# Reading side-chain swaps in a minibinder against a YbjN domain protein

The binder covers a patch of a bacterial YbjN domain-containing protein where loops meet helices. Aromatic side chains, including two tryptophans, lie among exposed backbone groups and charges of both signs.

Target sequence: MTTAGQDYNRLSHPVDLVEQIACVQDWTFERSSEDELTVSVAGEWCDYHISFNWRDDLESLHMACAFDFKVPRNRIPEIYRLLVLINEQLWLGHFDIWSSEGLLLYRQGLMLNGAEPTAKQCEALLQAAIDTCERYYQAFQFVVWAGKRAEDALASTIFETEGQA

Starting binder, 81 residues: MLVKKKAIFKVLSVLQEEGIDIESLSPEAQELLRIAISQALKIGKYVDIDEFKEELDKAAEKYPDPKLKELIDKLFELLSQ

The predicted pose of the binder on its target:
Amino acid sequence: MTTAGQDYNRLSHPVDLVEQIACVQDWTFERSSEDELTVSVAGEWCDYHISFNWRDDLESLHMACAFDFKVPRNRIPEIYRLLVLINEQLWLGHFDIWSSEGLLLYRQGLMLNGAEPTAKQCEALLQAAIDTCERYYQAFQFVVWAGKRAEDALASTIFETEGQA
Amino acid sequence: MLVKKKAIFKVLSVLQEEGIDIESLSPEAQELLRIAISQALKIGKYVDIDEFKEELDKAAEKYPDPKLKELIDKLFELLSQ
Repeated sequence: MTTAGQDYNRLSHPVDLVEQIACVQDWTFERSSEDELTVSVAGEWCDYHISFNWRDDLESLHMACAFDFKVPRNRIPEIYRLLVLINEQLWLGHFDIWSSEGLLLYRQGLMLNGAEPTAKQCEALLQAAIDTCERYYQAFQFVVWAGKRAEDALASTIFETEGQA
Repeated sequence: MLVKKKAIFKVLSVLQEEGIDIESLSPEAQELLRIAISQALKIGKYVDIDEFKEELDKAAEKYPDPKLKELIDKLFELLSQ
């Protein structure tokens, strides 16, 4: 029985679809509940841990990829500048910081509102996280560890990415 | 010896988790460390760890700080794993 904004009788749970994709791709994953899954993907710059959380009350699948380092307090203002510069280049999703913890993450979501999810939608979310994090990970590291200004860190990252032929 | 940048980033993260606190260094030592790291993380996918160590040793000589030397020693200990 379906009530407004709650349980829908779906053929596939969105988190089940993400798990199936992880299995096909031979990616390690950890499923902590029926609504929560974390996928681990080896990347060029680090291993990415991409978390998916389904919220029944919002009829939405939330995806977050948290980086595996903390931003020191004295670098947080420059990270704010870098976030603005990066996010204005993104069509969907955004990078965010939980400043009290220094935690950087890429976030995006999929709203269903009663619709059936598709594997292609879940694949698109995963691919967006991987591609976007790969493109910008070094810029964050340059600001945090190498002390670069946001503009310089981003310029260095764009040059290296475009130099790959 | 060339090492992937991925390995350098992982070691930096491990140092942070182990409480080897860059923020406990003097401001001068922090700045010199960042300069050395910036030189080592130039364009490309690889870092010459011999050159990286040389840059860090130069920084340690310019502003002697026992905590900086300890950080450098631990960094290359982890890189050798």

All structures here are computed, and changes in binding are judged by a prediction model's interface score rather than by experiment.

At the start, the binder's first helix lies against target W45, Y137, Q138, Q141 and W145. Its second helix meets target R75 and A146, and the loops following these helices add further contacts. Each trial makes its swaps in the running best, initially the starting design, and is compared with it.

## Trial 1

What does I22P+K42E do? Predicted binding is reduced. In the binder loop after helix 1, P22 rests on target W145 as I22 did, and position 42 has no steady contact with either charge. Elsewhere, binder K5 loses its hydrogen bond to target Q138. Proline may constrain the loop, but neither swap is tested alone.

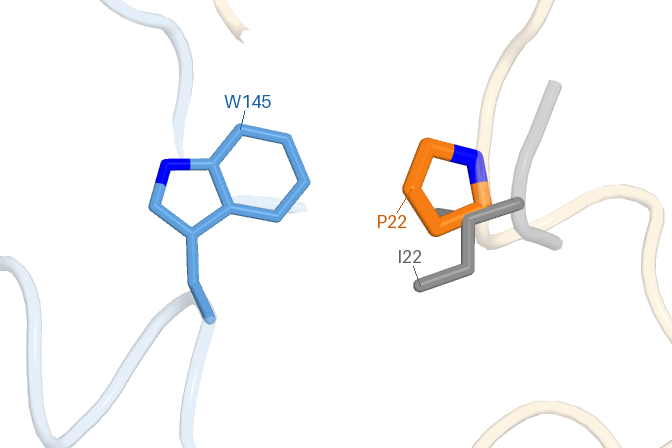
I22P beside target W145, with the old side chain gray, the new one orange and target residues blue. Throughout, dashed lines are the polar contacts of just the one model drawn; some don't hold up in repeat predictions, and the text doesn't count them.

## Trial 2

How does K6Y+R34F fare? It is predicted to be severely damaging, and the binder cannot be placed reliably. In helix 1, K6 had lain along target E44, W45 and C46, hydrogen-bonding to the G43 backbone and forming a salt bridge with D47. In helix 2, R34 had touched target R75, A146 and G147. Tyrosine cannot supply the salt bridge, a plausible cause, though F34 may contribute.

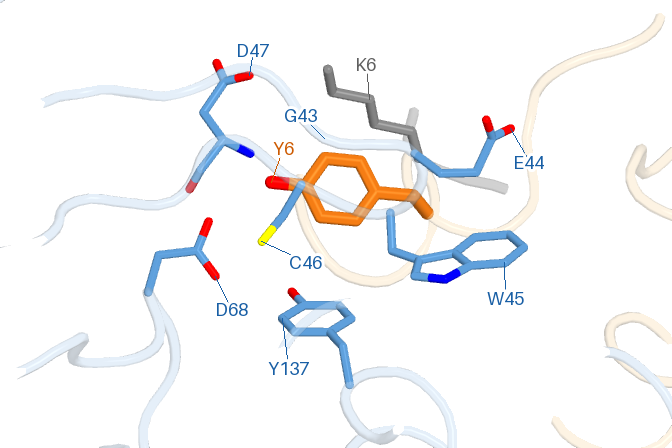
K6Y, laid onto the earlier design's pose, near target G43 to D47.

## Trial 3

What follows from K10R+R34E? The variant is inferior by the score. E34 turns a like-charge encounter with target R75 into a salt bridge and keeps A146, but leaves G147. R10 grazes target W45 and C46, where K10 had no steady contact. Meanwhile binder K5 loses its bond to Q138, and K6 its contacts with G43 and C46. Disturbing helix 1 may outweigh the new charge pair.

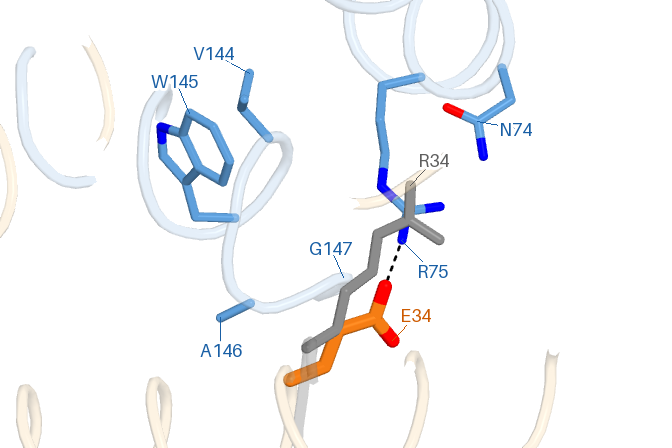
R34E with target R75, A146 and G147.

## Trial 4

What happens with Q16M+G44Q? Predicted binding falls sharply, leaving no trustworthy arrangement of the complex. Binder Q16, in helix 1, had hydrogen-bonded to the backbone of target K70, which methionine's side chain cannot do. The backbone of binder G44 had bonded to target E160, from a loop that may need glycine's flexibility. Either swap could be responsible.

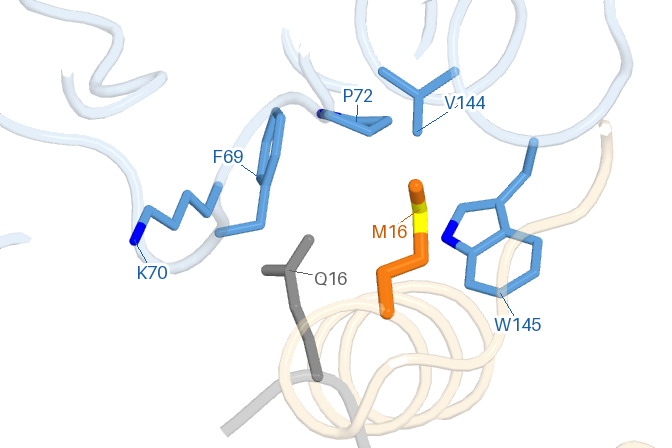
Q16M near target K70, P72 and W145.

## Trial 5

What comes of F9Y+E55A? It is predicted to boost binding greatly, and the running best takes both swaps. Y9, in helix 1, keeps the ring's contacts with target W45, Y137, Q138 and Q141 and adds a hydrogen bond to Q138, although binder Q16 stops resting against K70. Position 55, in helix 3, has no steady target contact before or after. Tyrosine's hydroxyl is the likelier explanation, but E55A cannot be excluded.

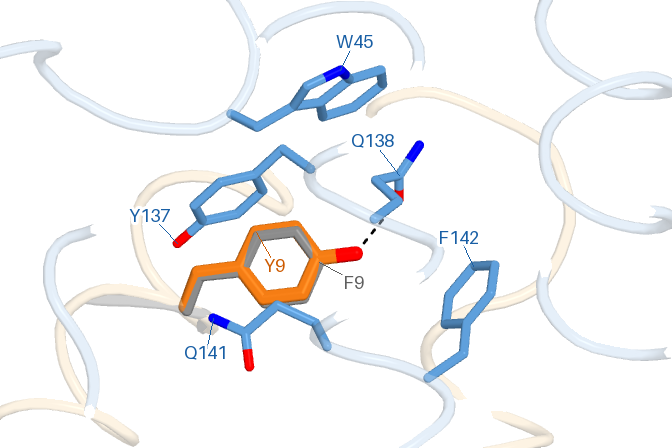
F9Y among target W45, Y137, Q138 and Q141.

## Trial 6

How does S13D+E23V compare? It is far inferior by the score. In helix 1, S13 had hydrogen-bonded to the backbone of target D68, whereas D13 only lies against F69. In the following loop, V23 still touches target N74 but lacks the bond E23 made to its backbone. Both polar links disappear, which probably accounts for the drop.

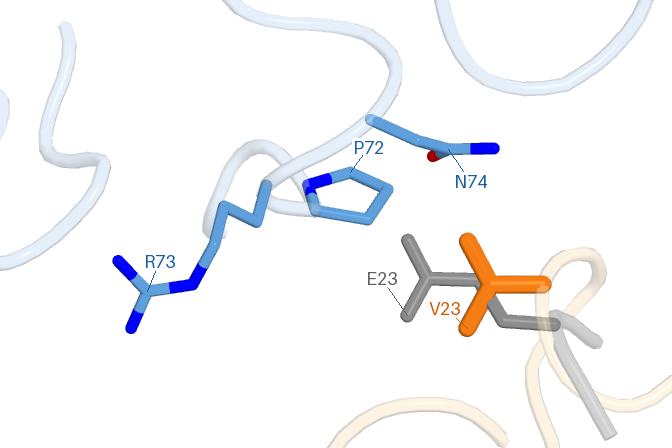
E23V beside target P72, R73 and N74.

## Trial 7

What is the effect of K6I+K45L? Predicted binding is greatly reduced, with no dependable placement of the binder. Both lysines had formed salt bridges with the target, K6 with D47 and the loop residue K45 with E44. Hydrocarbon side chains cannot pair with these acids, suggesting that this stretch of the target favors positive partners.

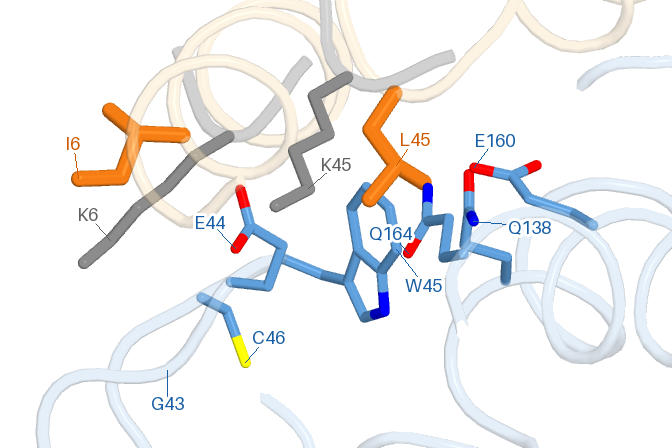
K45L and K6I, laid onto the earlier design's pose, near target E44, W45 and C46.

## Trial 8

Where does I43N+G44T lead? It is predicted to diminish binding. In the loop after helix 2, binder I43 had rested on target F159, while N43 merely brushes E160. T44 meets target Q164 in place of glycine's light contacts with W45 and E160. Binder K6 and K45 also stop packing against target E44. Lost hydrophobic contact or a reshaped loop could explain the result.

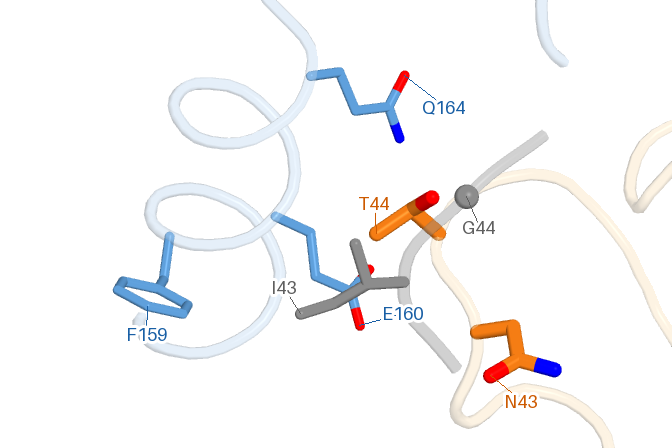
G44T and I43N with target F159, E160 and Q164.

## Trial 9

What does Y9E+K45E bring? The pair is predicted to be very damaging, and the binder's position becomes uncertain. E9 removes the ring that sat among target W45, Y137, Q138 and Q141. Binder E45 puts a negative charge where lysine had paired with target E44. Lost packing and charge repulsion are both plausible causes.

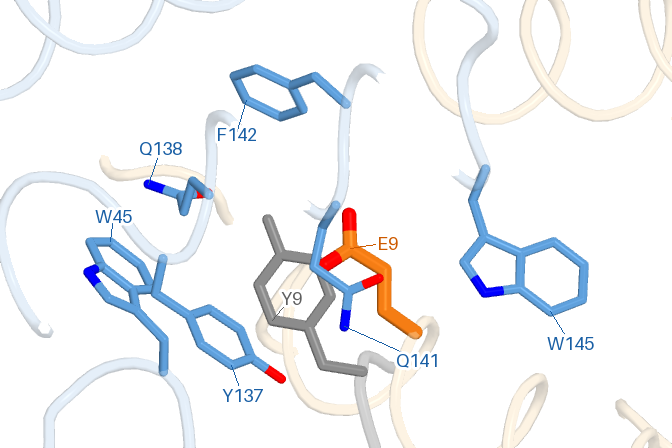
Y9E, laid onto the earlier design's pose, among target W45, Y137, Q138 and Q141.

## Trial 10

How does L12G+K45E turn out? Predicted binding drops steeply, and no reliable complex emerges. Binder L12 had leaned on target W145. Glycine offers no side chain to that ring and tends to destabilize helices. K45E again removes the positive partner of target E44, so the cost of L12G cannot be separated out.

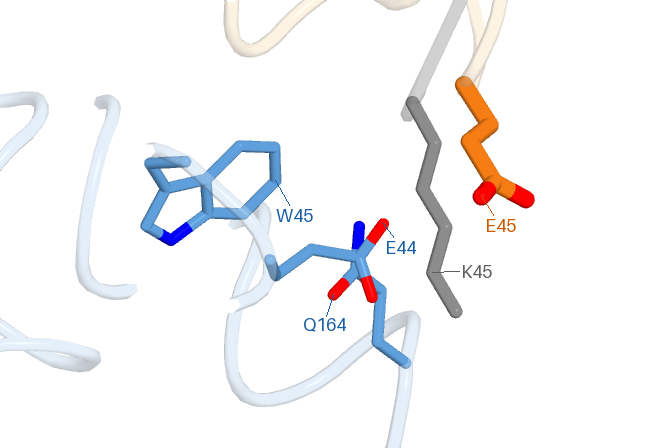
K45E, laid onto the earlier design's pose, near target E44, W45 and Q164.

## Trial 11

What results from K42E+K74R? Predicted binding is improved, and both swaps join the running best. Binder position 42 only skims target E160, as lysine or glutamate, and binder position 74, in helix 4, has no steady target contact either way. The contacts do not explain the gain. K42E also appeared in trial 1, which hints that I22P was the burden there, although the surrounding design differs.

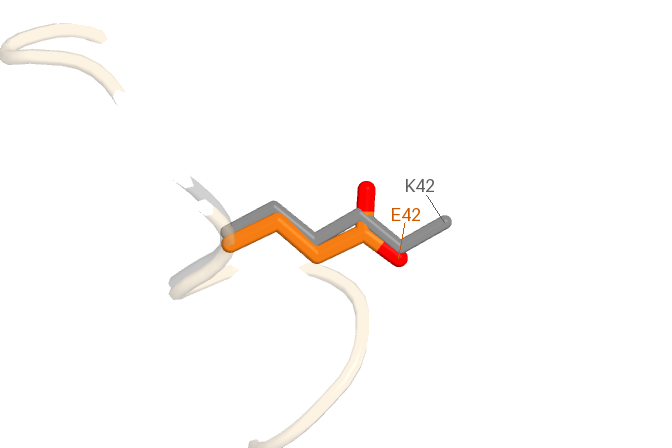
K42E, with no target residue close enough to be drawn.

## Trial 12

What does R34Q+I37V change? The pair is predicted to be advantageous and is carried into the running best. In helix 2, Q34 keeps contact with target A146 and G147 and ends the like-charge encounter with R75, while giving up a hydrogen bond to the V144 backbone. V37 touches target W145 and A146 as I37 did. Binder I22 gains contact with target P72, and E23 shifts its packing from N74 to R73.

A closer fit of that loop may help. Relief of repulsion may too, but it evidently guarantees nothing, since the variants carrying F34 and E34 scored lower.

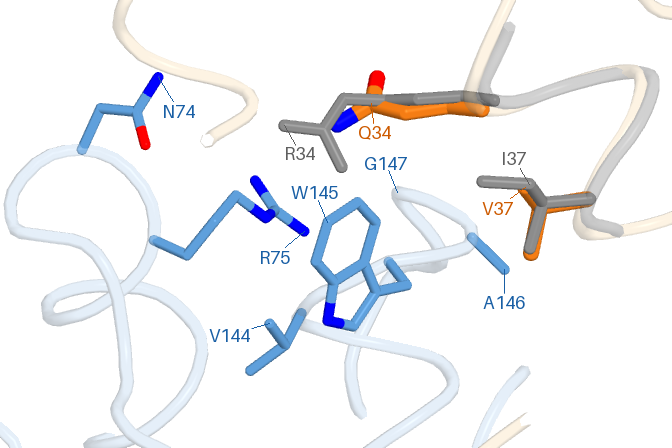
R34Q and I37V with target R75, V144, W145, A146 and G147.

## Trial 13

How does Y9F+L41G perform? It is predicted to diminish binding severely, and the binder finds no convincing position. F9 lacks the hydroxyl for bonding to target Q138, and G41 removes the loop leucine that lay on target F142. The starting design was placed with F9, so losing L41 may be what unsettles this one.

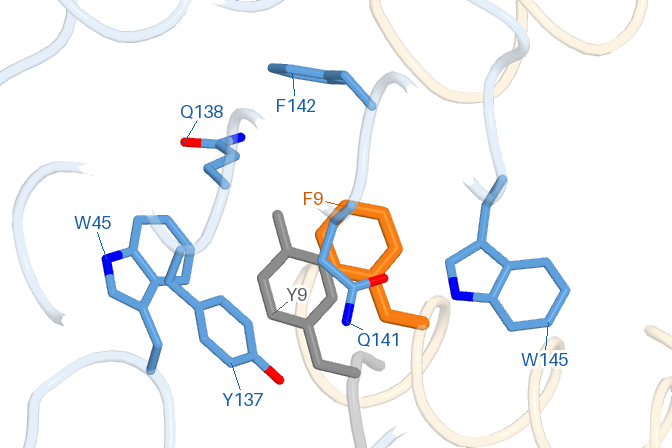
Y9F near target W45, Y137, Q138 and Q141.

## Trial 14

What happens under Y9F+I22D? By the score, the variant is far inferior. F9 keeps the ring's packing but loses the hydrogen bond to target Q138. Where I22 sat against target P72 and W145, D22 only grazes them and V144, and binder E23 no longer packs against R73. A charge probably suits this nonpolar spot poorly, though the missing hydroxyl may share the blame.

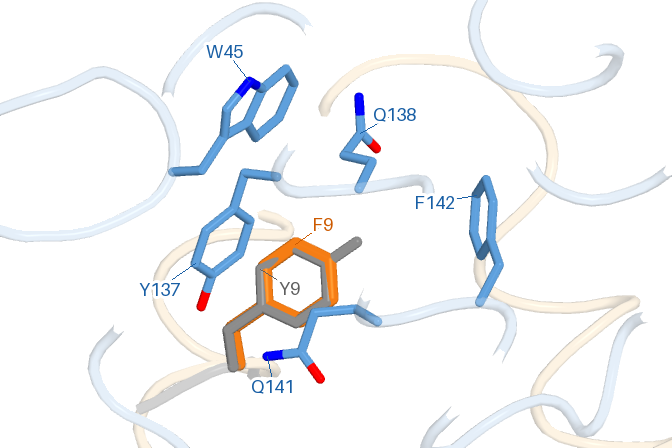
Y9F with target W45, Y137, Q138, Q141 and F142.

## Trial 15

What is the outcome of K6I+S38I? Predicted binding is heavily reduced, and the complex cannot be modelled with confidence. I6 cannot make lysine's bonds to target G43 and D47. In helix 2, S38 had only lightly touched target A146 and K148, and isoleucine might crowd them. Every variant replacing K6 scores far lower, which implicates that lysine, although each carries another swap.

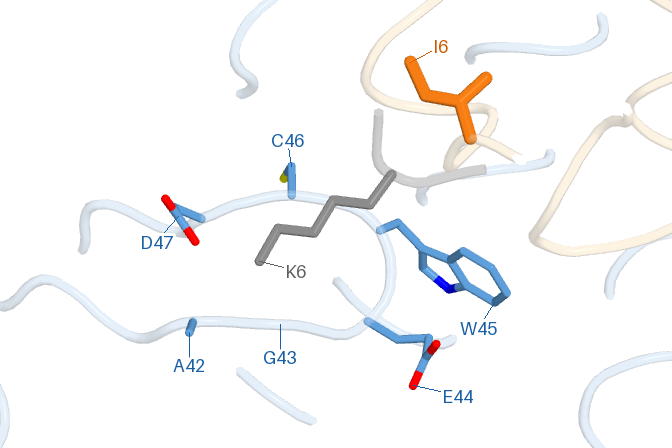
K6I, laid onto the earlier design's pose, near target G43 to D47.

## What this target wants from a binder

The overall best is the design from trial 12, carrying F9Y+R34Q+I37V+K42E+E55A+K74R. Its modelled interface is confident, and its predicted binding is greatly improved over the start.

Final sequence: MLVKKKAIYKVLSVLQEEGIDIESLSPEAQELLQIAVSQALEIGKYVDIDEFKEALDKAAEKYPDPKLKELIDRLFELLSQ

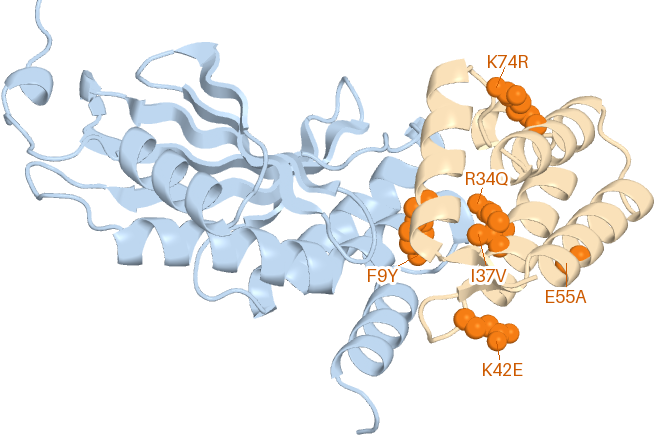
The whole final complex, with the target pale blue, the binder pale orange and side chains that differ from the start as orange spheres.

Because all swaps came in pairs, preferences at single positions are inferences. The predictions favor positive side chains facing the target's acids: binder K5 with E160, K6 with D47 and K45 with E44. They favor tyrosine at binder position 9, its ring against target W45 and Y137 and its hydroxyl available to Q138.

Nonpolar binder residues suit the remaining aromatic surface, with L12, I22 and V37 on target W145 and L41 on F142. Polar binder residues S13, Q16 and E23 bond to exposed target backbone at D68, K70, R73 and N74. Neutral Q34 fits beside target A146 and G147, and binder G44 bonds to E160 through its backbone.

The predictions argue against replacing K6 or K45, enlarging G44, trading L12 or L41 for glycine, and putting an acid at position 9 or 22. They also caution against pursuing a new salt bridge while established contacts along helix 1 slip away.